# Reading a nanobody interface with ErpA

The target is the iron-sulfur cluster insertion protein ErpA from Methanosarcinaceae: MVTITDAAVAALNDVLEEQNKKDHYLRVFIAGIGCSGPSFGLALEDKVNETDKTTEVGATKVIYDVELEKTVENLVIDYIDNEMGTGFVIEDPTAEPCGGGCAGCH

The starting binder is a nanobody (VHH): QVQLVESVGGLVQPGDSLRLSCAASGPGFRFYSMAWFRQVPGKEREFVSHISTRNIANYADSVEGRFTISRDSAKRTVYLQMNTLAPEDTAAYYCAAVLLLAGPATEPEDFESWGQGTLVTVSS

Co-folded model of the target and the binder:
Amino acid sequence: MVTITDAAVAALNDVLEEQNKKDHYLRVFIAGIGCSGPSFGLALEDKVNETDKTTEVGATKVIYDVELEKTVENLVIDYIDNEMGTGFVIEDPTAEPCGGGCAGCH
Amino acid sequence: QVQLVESVGGLVQPGDSLRLSCAASGPGFRFYSMAWFRQVPGKEREFVSHISTRNIANYADSVEGRFTISRDSAKRTVYLQMNTLAPEDTAAYYCAAVLLLAGPATEPEDFESWGQGTLVTVSS
Repeated sequence: MVTITDAAVAALNDVLEEQNKKDHYLRVFIAGIGCSGPSFGLALEDKVNETDKTTEVGATKVIYDVELEKTVENLVIDYIDNEMGTGFVIEDPTAEPCGGGCAGCH
Repeated sequence: QVQLVESVGGLVQPGDSLRLSCAASGPGFRFYSMAWFRQVPGKEREFVSHISTRNIANYADSVEGRFTISRDSAKRTVYLQMNTLAPEDTAAYYCAAVLLLAGPATEPEDFESWGQGTLVTVSS
């Protein structure tokens, strides 16, 4: 099951209120495929498709295409705010490291 | 929703460089990712580059190594540095924005706000 940290929930609530999108869902999707596997994206959407699965994390509704369930089940959505960057991150803590020949997998 | 205004483009010669800028106004710029697209008359808009809220950049294969996207959050501005320009780069360049919390976006349908476009001409 996909999880969201308390920091990410707080940041998400801020963006939903600031953008007046409280009726929106948090979409997890595949943004690309790299040598370490898929990279993920997060978007706000106001509609759920027939092929979507919805899961609730606290007061937040997370949606993703049902075909992605095994792909997203271990993902952790976090929010970082440090001098190197500010923003949401998605990672799979169970993912295996990239082999030695594939630079720039992040 | 953000509003976008591109800088003036230009007429340049092959091999020249040009920098475009796109100023954004509106609430919540920090949560928007930004992109550049280009369009030749009679063709669909073509992806050029995307930069995420965490400053992660993606490029179309045709421009990678020659173009650099960057952003300045304090100035609410995104830039496209175009080096080694060729006649094939002649197009109207559009700045685009979408509320995308993580990941890249590369399709015109992904974007909710667009600039008016600016013409870049590379002489042949």

The site on ErpA combines a helix bearing Val15, Glu18 and Gln19 with largely hydrophobic strands bearing Leu42, Leu44 and Phe88 to Ile90. The nanobody's CDR1 loop faces the helix, CDR2 reaches target Gly87 and Val89, and CDR3 runs alongside target Leu42. Numbering is sequential along each chain and follows no antibody scheme.

All structures and shifts in binding described here are computed predictions rather than measurements. The starting nanobody is the first running best.

## Round 1

Binder Ile56 in CDR2 has no lasting contact with the target. What does I56H do?

It is predicted to leave binding about the same and is not kept. Histidine finds no steady partner either, which probably explains the indifference, although binder Arg54 gains a hydrogen bond to the backbone of target Gly85.

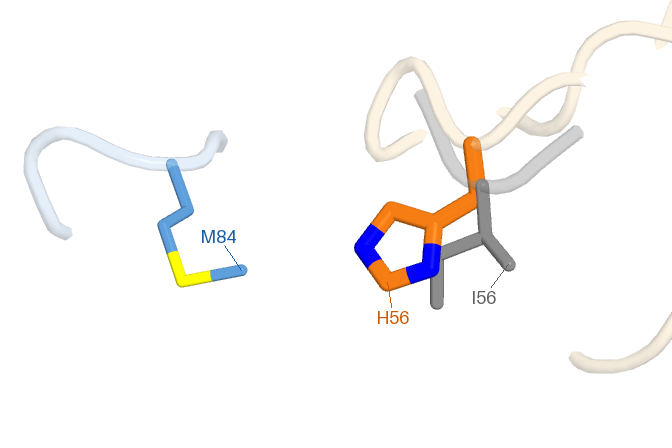
I56H near target Met84, with the old side chain gray, the new one orange and the target's residues blue. Each close-up shows one of several predicted models, with close polar atoms joined by dashes; the text counts only contacts that most of the models share.

## Round 2

Binder Leu101 in CDR3 nestles against target Val15, Leu42, Leu44 and Phe88, and hydrogen-bonds to Leu42 backbone to backbone. How does L101V fare?

The change is predicted to weaken binding, so leucine stays. No reliable bound arrangement emerges, but the shorter valine may fail to fill this hydrophobic patch.

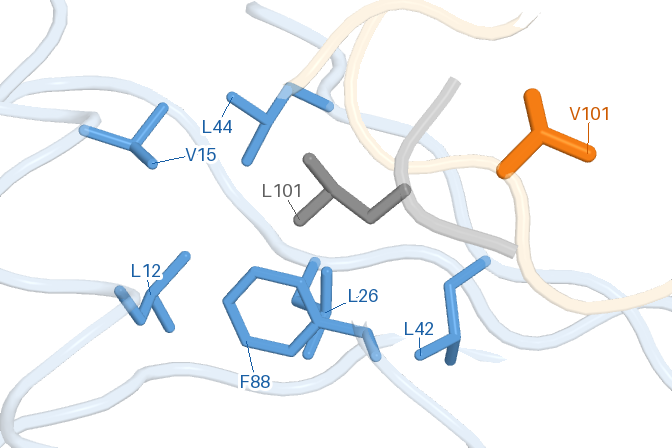
L101V among target Val15, Leu42, Leu44 and Phe88.

## Round 3

Binder Gly28 in CDR1 only grazes target Glu18 and Gln19. What follows from G28E?

Predicted binding is essentially unchanged, and glycine remains. The new carboxylate lies near the like charge of target Glu18, where repulsion may cancel any benefit of adding a side chain.

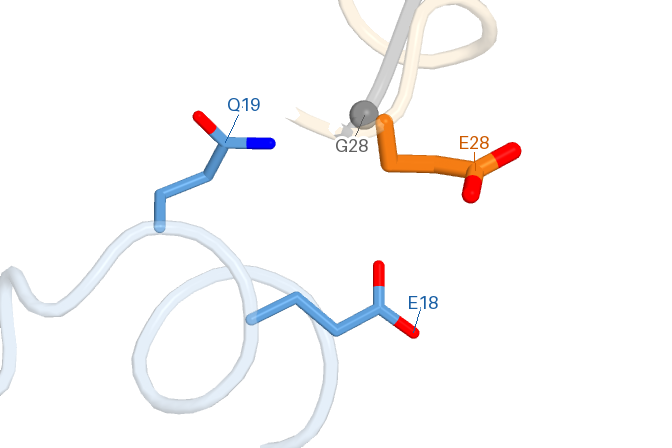
G28E beside target Glu18 and Gln19.

## Round 4

Binder Ala102 in CDR3 touches target Leu42 and Phe88 and shares a backbone hydrogen bond with Leu42. What is the effect of A102V?

Modelled binding holds level, and the change is set aside. Valine keeps those contacts and adds target Gly41, Val89 and Ile90, while binder Pro104 loses target Ala31. The gains and the loss may offset each other.

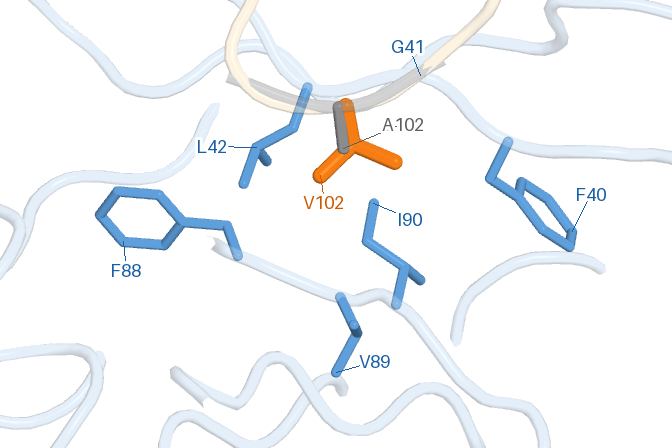
A102V with target Gly41, Leu42, Phe88, Val89 and Ile90.

## Round 5

Binder Gly103 in CDR3 brushes target Ala31, Phe40 and Gly41. What happens with G103I?

Isoleucine is predicted to weaken binding and is dropped. Its placement is uncertain, but a branched side chain may crowd the target or restrict a backbone turn that glycine allows.

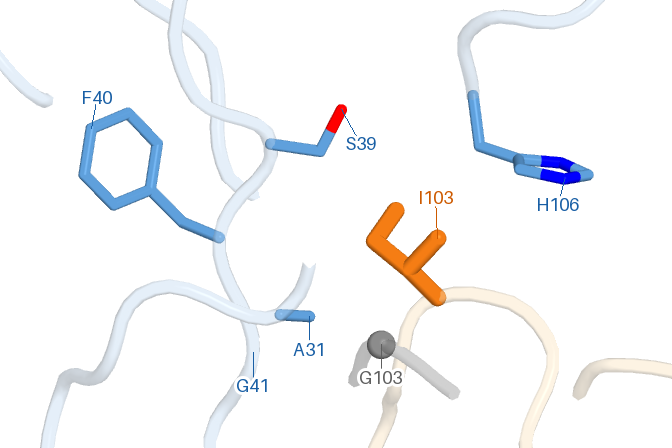
G103I near target Ala31, Phe40 and Gly41.

## Round 6

Binder Leu99 in CDR3 rests against target Gln19 and Lys21. How does L99D compare?

It is predicted to weaken binding, so the running best stands. The complex is too uncertain to show contacts. Losing leucine's nonpolar surface probably costs more than any attraction to target Lys21 returns.

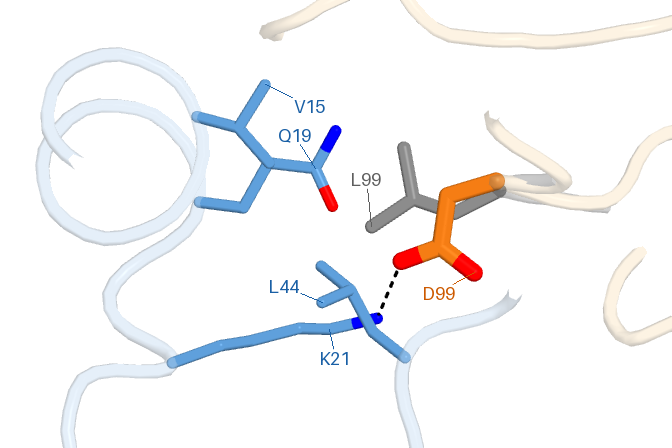
L99D with target Val15, Gln19, Lys21 and Leu44.

## Round 7

Binder Ile56 still lacks a steady partner on the target. What comes of I56F?

No real shift in binding is predicted, and isoleucine stays. Like histidine, phenylalanine makes no lasting contact, suggesting that this position lies outside the working interface.

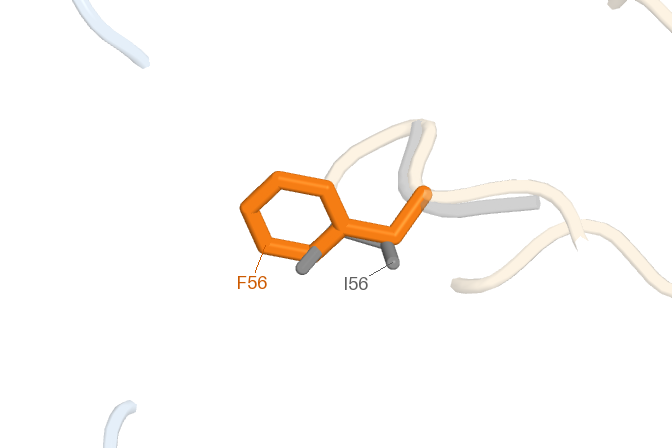
I56F, with no target residue near enough to draw.

## Round 8

Binder Thr53 in CDR2 skims target Thr86. Where does T53S lead?

Computed binding stays much the same, and the change is not adopted. Serine skims the same residue, so threonine's methyl group appears to contribute little.

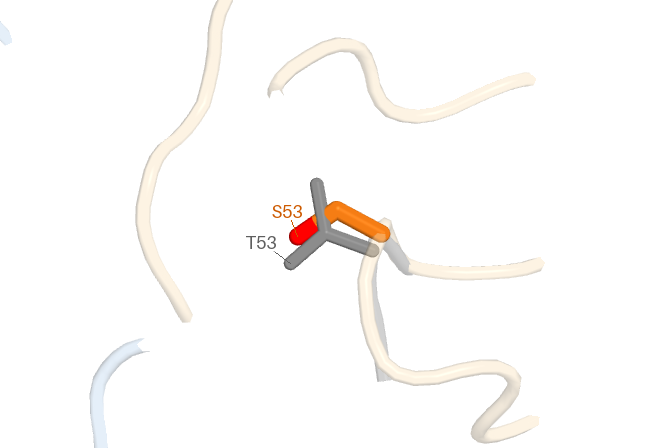
T53S, with no target residue within drawing range.

## Round 9

Binder Gly28 has only glancing contact with target Glu18 and Gln19. What does G28S do?

It is predicted to strengthen binding and joins the running best. Serine hydrogen-bonds to both residues and leans on Gln19, while binder Phe31 gains contact with target Tyr79. A small, neutral hydroxyl probably suits these polar neighbors because it can donate a hydrogen bond without bringing glutamate's charge.

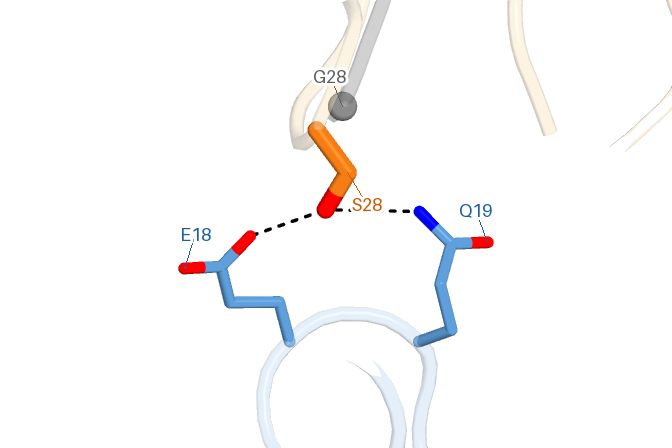
G28S beside target Glu18 and Gln19.

## Round 10

The backbone of binder Pro27 in CDR1 hydrogen-bonds to target Gln19, and binder Leu99 now touches target Val15, Gln19 and Lys21. How does P27L + L99W fare?

The pair is predicted to weaken binding greatly and is discarded. With no dependable model of the complex, a loosened CDR1 and crowding by tryptophan are both possible, and this round cannot separate them.

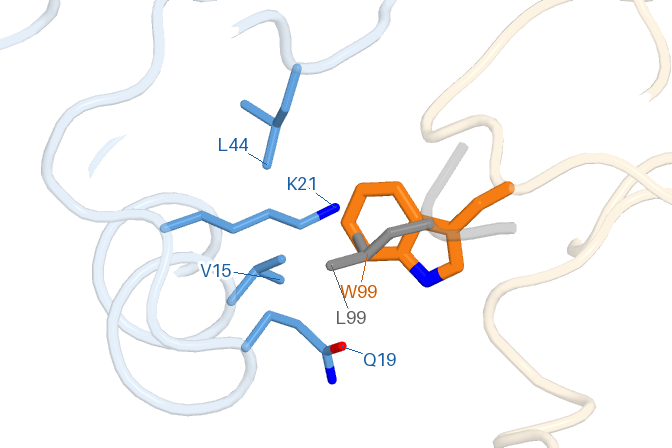
L99W with target Val15, Gln19, Lys21 and Leu44.

## Round 11

Binder Ser28 hydrogen-bonds to target Glu18 and Gln19, while binder Arg54 in CDR2 lies across target Ile80, Gly87 and Val89. What results from S28R + R54N?

Together they are predicted to weaken binding sharply, and neither is kept. The new contacts are unresolved. Arginine may be too long to reproduce serine's bonds, or asparagine too short to cover the strand.

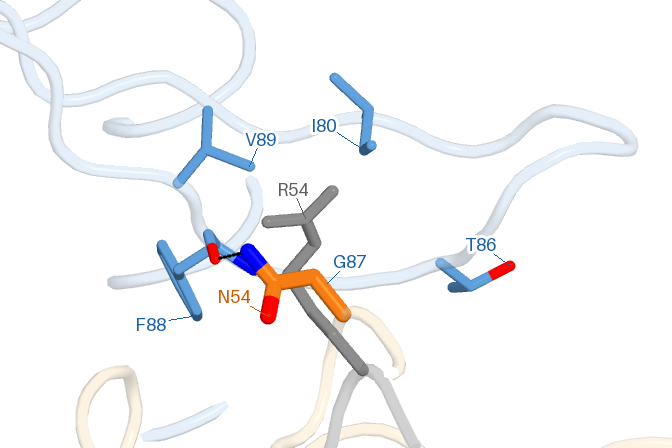
R54N near target Ile80, Gly87 and Val89.

## Round 12

Binder Pro104 in CDR3 sits against target Ala31. What is the effect of P104I?

This change is predicted to strengthen binding and is carried forward with G28S. Isoleucine only grazes target Ala31, so the contacts do not explain the gain. Removing proline's backbone constraint might help the loop settle.

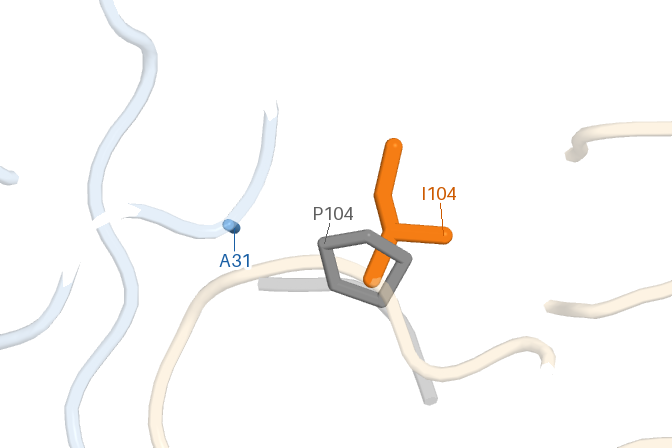
P104I beside target Ala31.

## Round 13

Binder Met34 in CDR1 has no steady target contact, while binder Ala102 now touches target Leu42 and Ile90 and retains its backbone bond to Leu42. What happens with M34F + A102L?

The combination is predicted to strengthen binding, and both changes enter the running best. Binder Leu102 keeps the backbone bond and spans target Gly41, Leu42, Val89 and Ile90. Binder Phe34 finds no lasting partner, and binder Arg30 gains a hydrogen bond to target Tyr79. Fuller hydrophobic coverage may help, but valine at 102 makes similar contacts without a gain, and Phe34 could act within the nanobody. Neither change can take the credit alone.

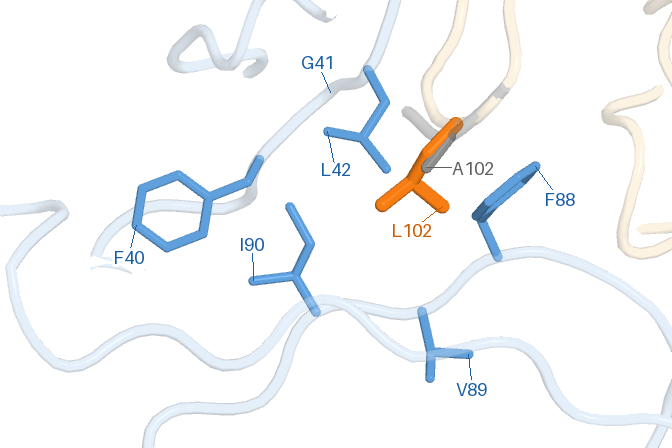
A102L with target Gly41, Leu42, Val89 and Ile90.

## Round 14

Binder Tyr32 in CDR1 presses against target Gln19 and hydrogen-bonds to it. How does Y32N compare?

It is predicted to weaken binding severely, so tyrosine stays. Asparagine makes no steady contact, probably because it is too short. The loss spreads along CDR1: Arg30 gives up its bond to target Tyr79, and Phe31 parts from target Ala11.

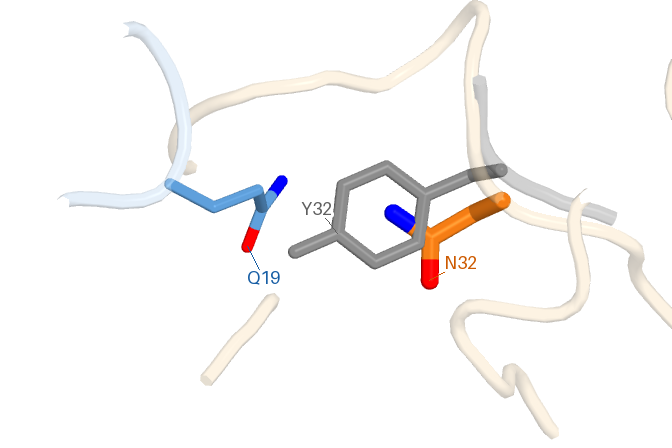
Y32N beside target Gln19.

## Round 15

Binder Arg54 now rests on target Gly87 and Val89. What follows from R54W?

Tryptophan is predicted to weaken binding and is not retained. It touches target Ile80 and Gly85 through Val89 and hydrogen-bonds to the Phe88 backbone, but binder Arg30 loses its bond to target Tyr79. Accommodating the rigid ring may disturb the neighboring loop, outweighing the wider local contact.

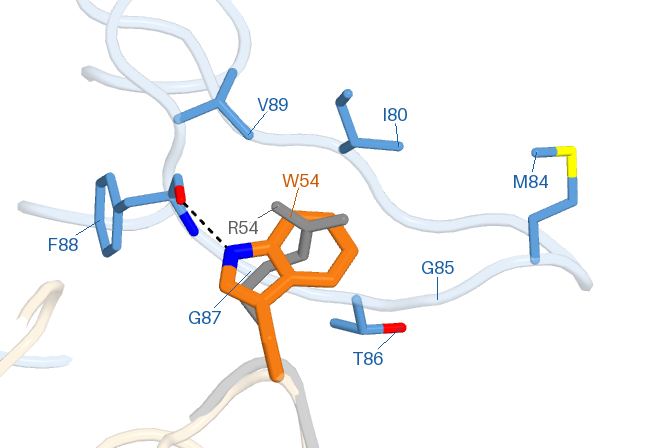
R54W along target Ile80 and Met84 through Val89.

## Round 16

Binder Leu99 still meets target Val15, Gln19 and Lys21. What does L99W do on its own?

Even alone it is predicted to weaken binding greatly, and leucine remains. Tryptophan touches target Val15 and Gln19 but not Lys21, and binder Tyr32 loses its hydrogen bond to target Gln19. Taken with the aspartate result, this suggests a need for a nonpolar side chain of moderate size.

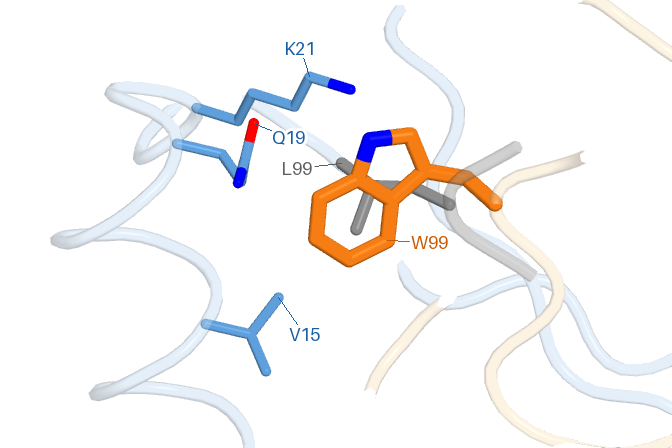
L99W with target Val15, Gln19 and Lys21.

## Round 17

Binder Leu101 contacts target Leu42, Leu44 and Phe88 and pairs with the Leu42 backbone, while binder Gly103 brushes target Gly41. What comes of L101S + G103R?

The pair is predicted to weaken binding substantially and is rejected. Binder Ser101 only grazes target Leu42, without the backbone bond, and binder Arg103 touches target Ala31 and hydrogen-bonds to its backbone. Binder Leu100 takes over the contacts with target Leu42, Leu44 and Phe88, suggesting that the loop slips. Binder Arg30, Arg54 and Leu99 also lose their respective links to target Tyr79, Gly87 and Lys21. Either change could drive this rearrangement.

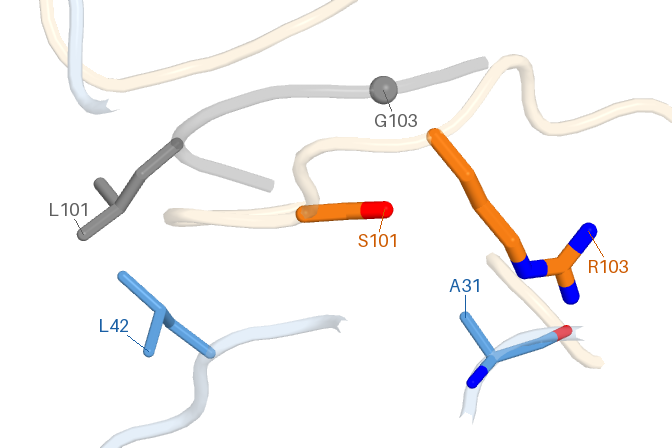
L101S + G103R near target Ala31 and Leu42, with the old binder laid onto the new pose.

## Round 18

Binder Phe31 in CDR1 lies against target Ala11, Asp14, Val15 and Phe88, and binder Leu101 against target Leu42, Leu44 and Phe88. How does F31W + L101Y fare?

These changes are predicted to weaken binding by a wide margin, and neither is kept. No trustworthy arrangement emerges. Larger rings may overfill the space around target Phe88, though their separate effects are unknown.

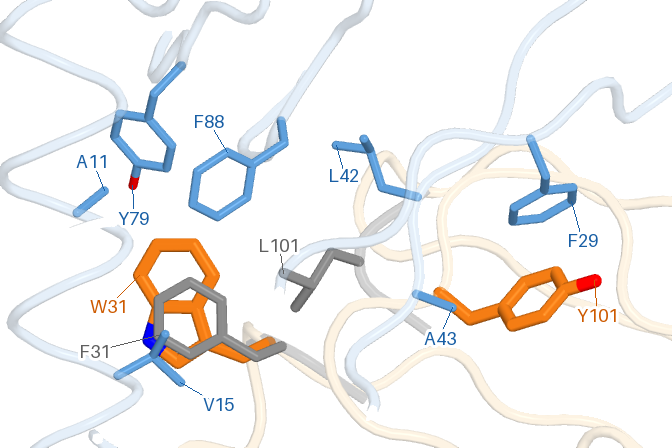
F31W + L101Y among target Ala11, Val15, Leu42, Tyr79 and Phe88.

## The overall best

The best design carries G28S + M34F + A102L + P104I, which together are predicted to strengthen binding greatly over the start, with a confidently modelled interface.

Its sequence is: QVQLVESVGGLVQPGDSLRLSCAASGPSFRFYSFAWFRQVPGKEREFVSHISTRNIANYADSVEGRFTISRDSAKRTVYLQMNTLAPEDTAAYYCAAVLLLLGIATEPEDFESWGQGTLVTVSS

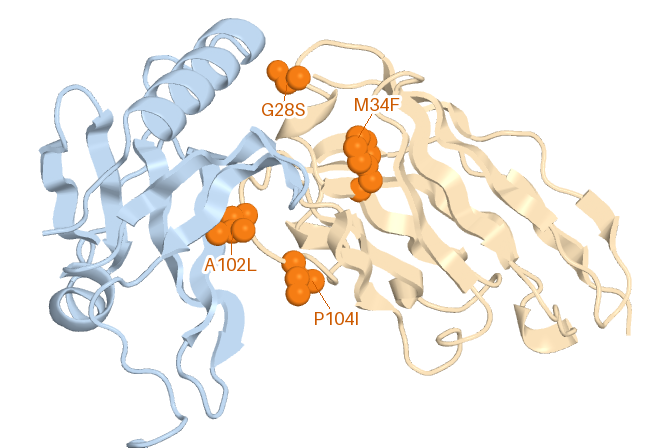
The whole final complex, with the target pale blue, the binder pale orange and side chains that differ from the start as orange spheres.

## What this target wants from a binder

Along the target's strands, the predictions favor aliphatic side chains on CDR3. Binder Leu101 and Leu102 pair with the backbone of target Leu42 and cover the surrounding hydrophobic surface, though Leu102 is tested only together with Phe34. Binder Leu100 meets target Phe29, and the long, flexible Arg54 of CDR2 lies over target Gly87 and Val89. Glycine at binder position 103 and isoleucine at 104 are favored, perhaps for loop shape.

At the helix, the predictions favor neutral hydrogen-bonding groups with suitable reach: binder Ser28 for target Glu18 and Gln19, and binder Tyr32 and the Pro27 backbone for Gln19. Binder Phe31 and Leu99 supply nonpolar cover for target Val15, while binder Arg30 forms a salt bridge with target Asp14 and a hydrogen bond with target Tyr79.

The predictions argue against shortening binder Tyr32 or Leu101, placing a negative charge at 99, adding bulk at 103, or putting tryptophan at 54 or 99. The changes tried at binder positions 53 and 56 make little predicted difference.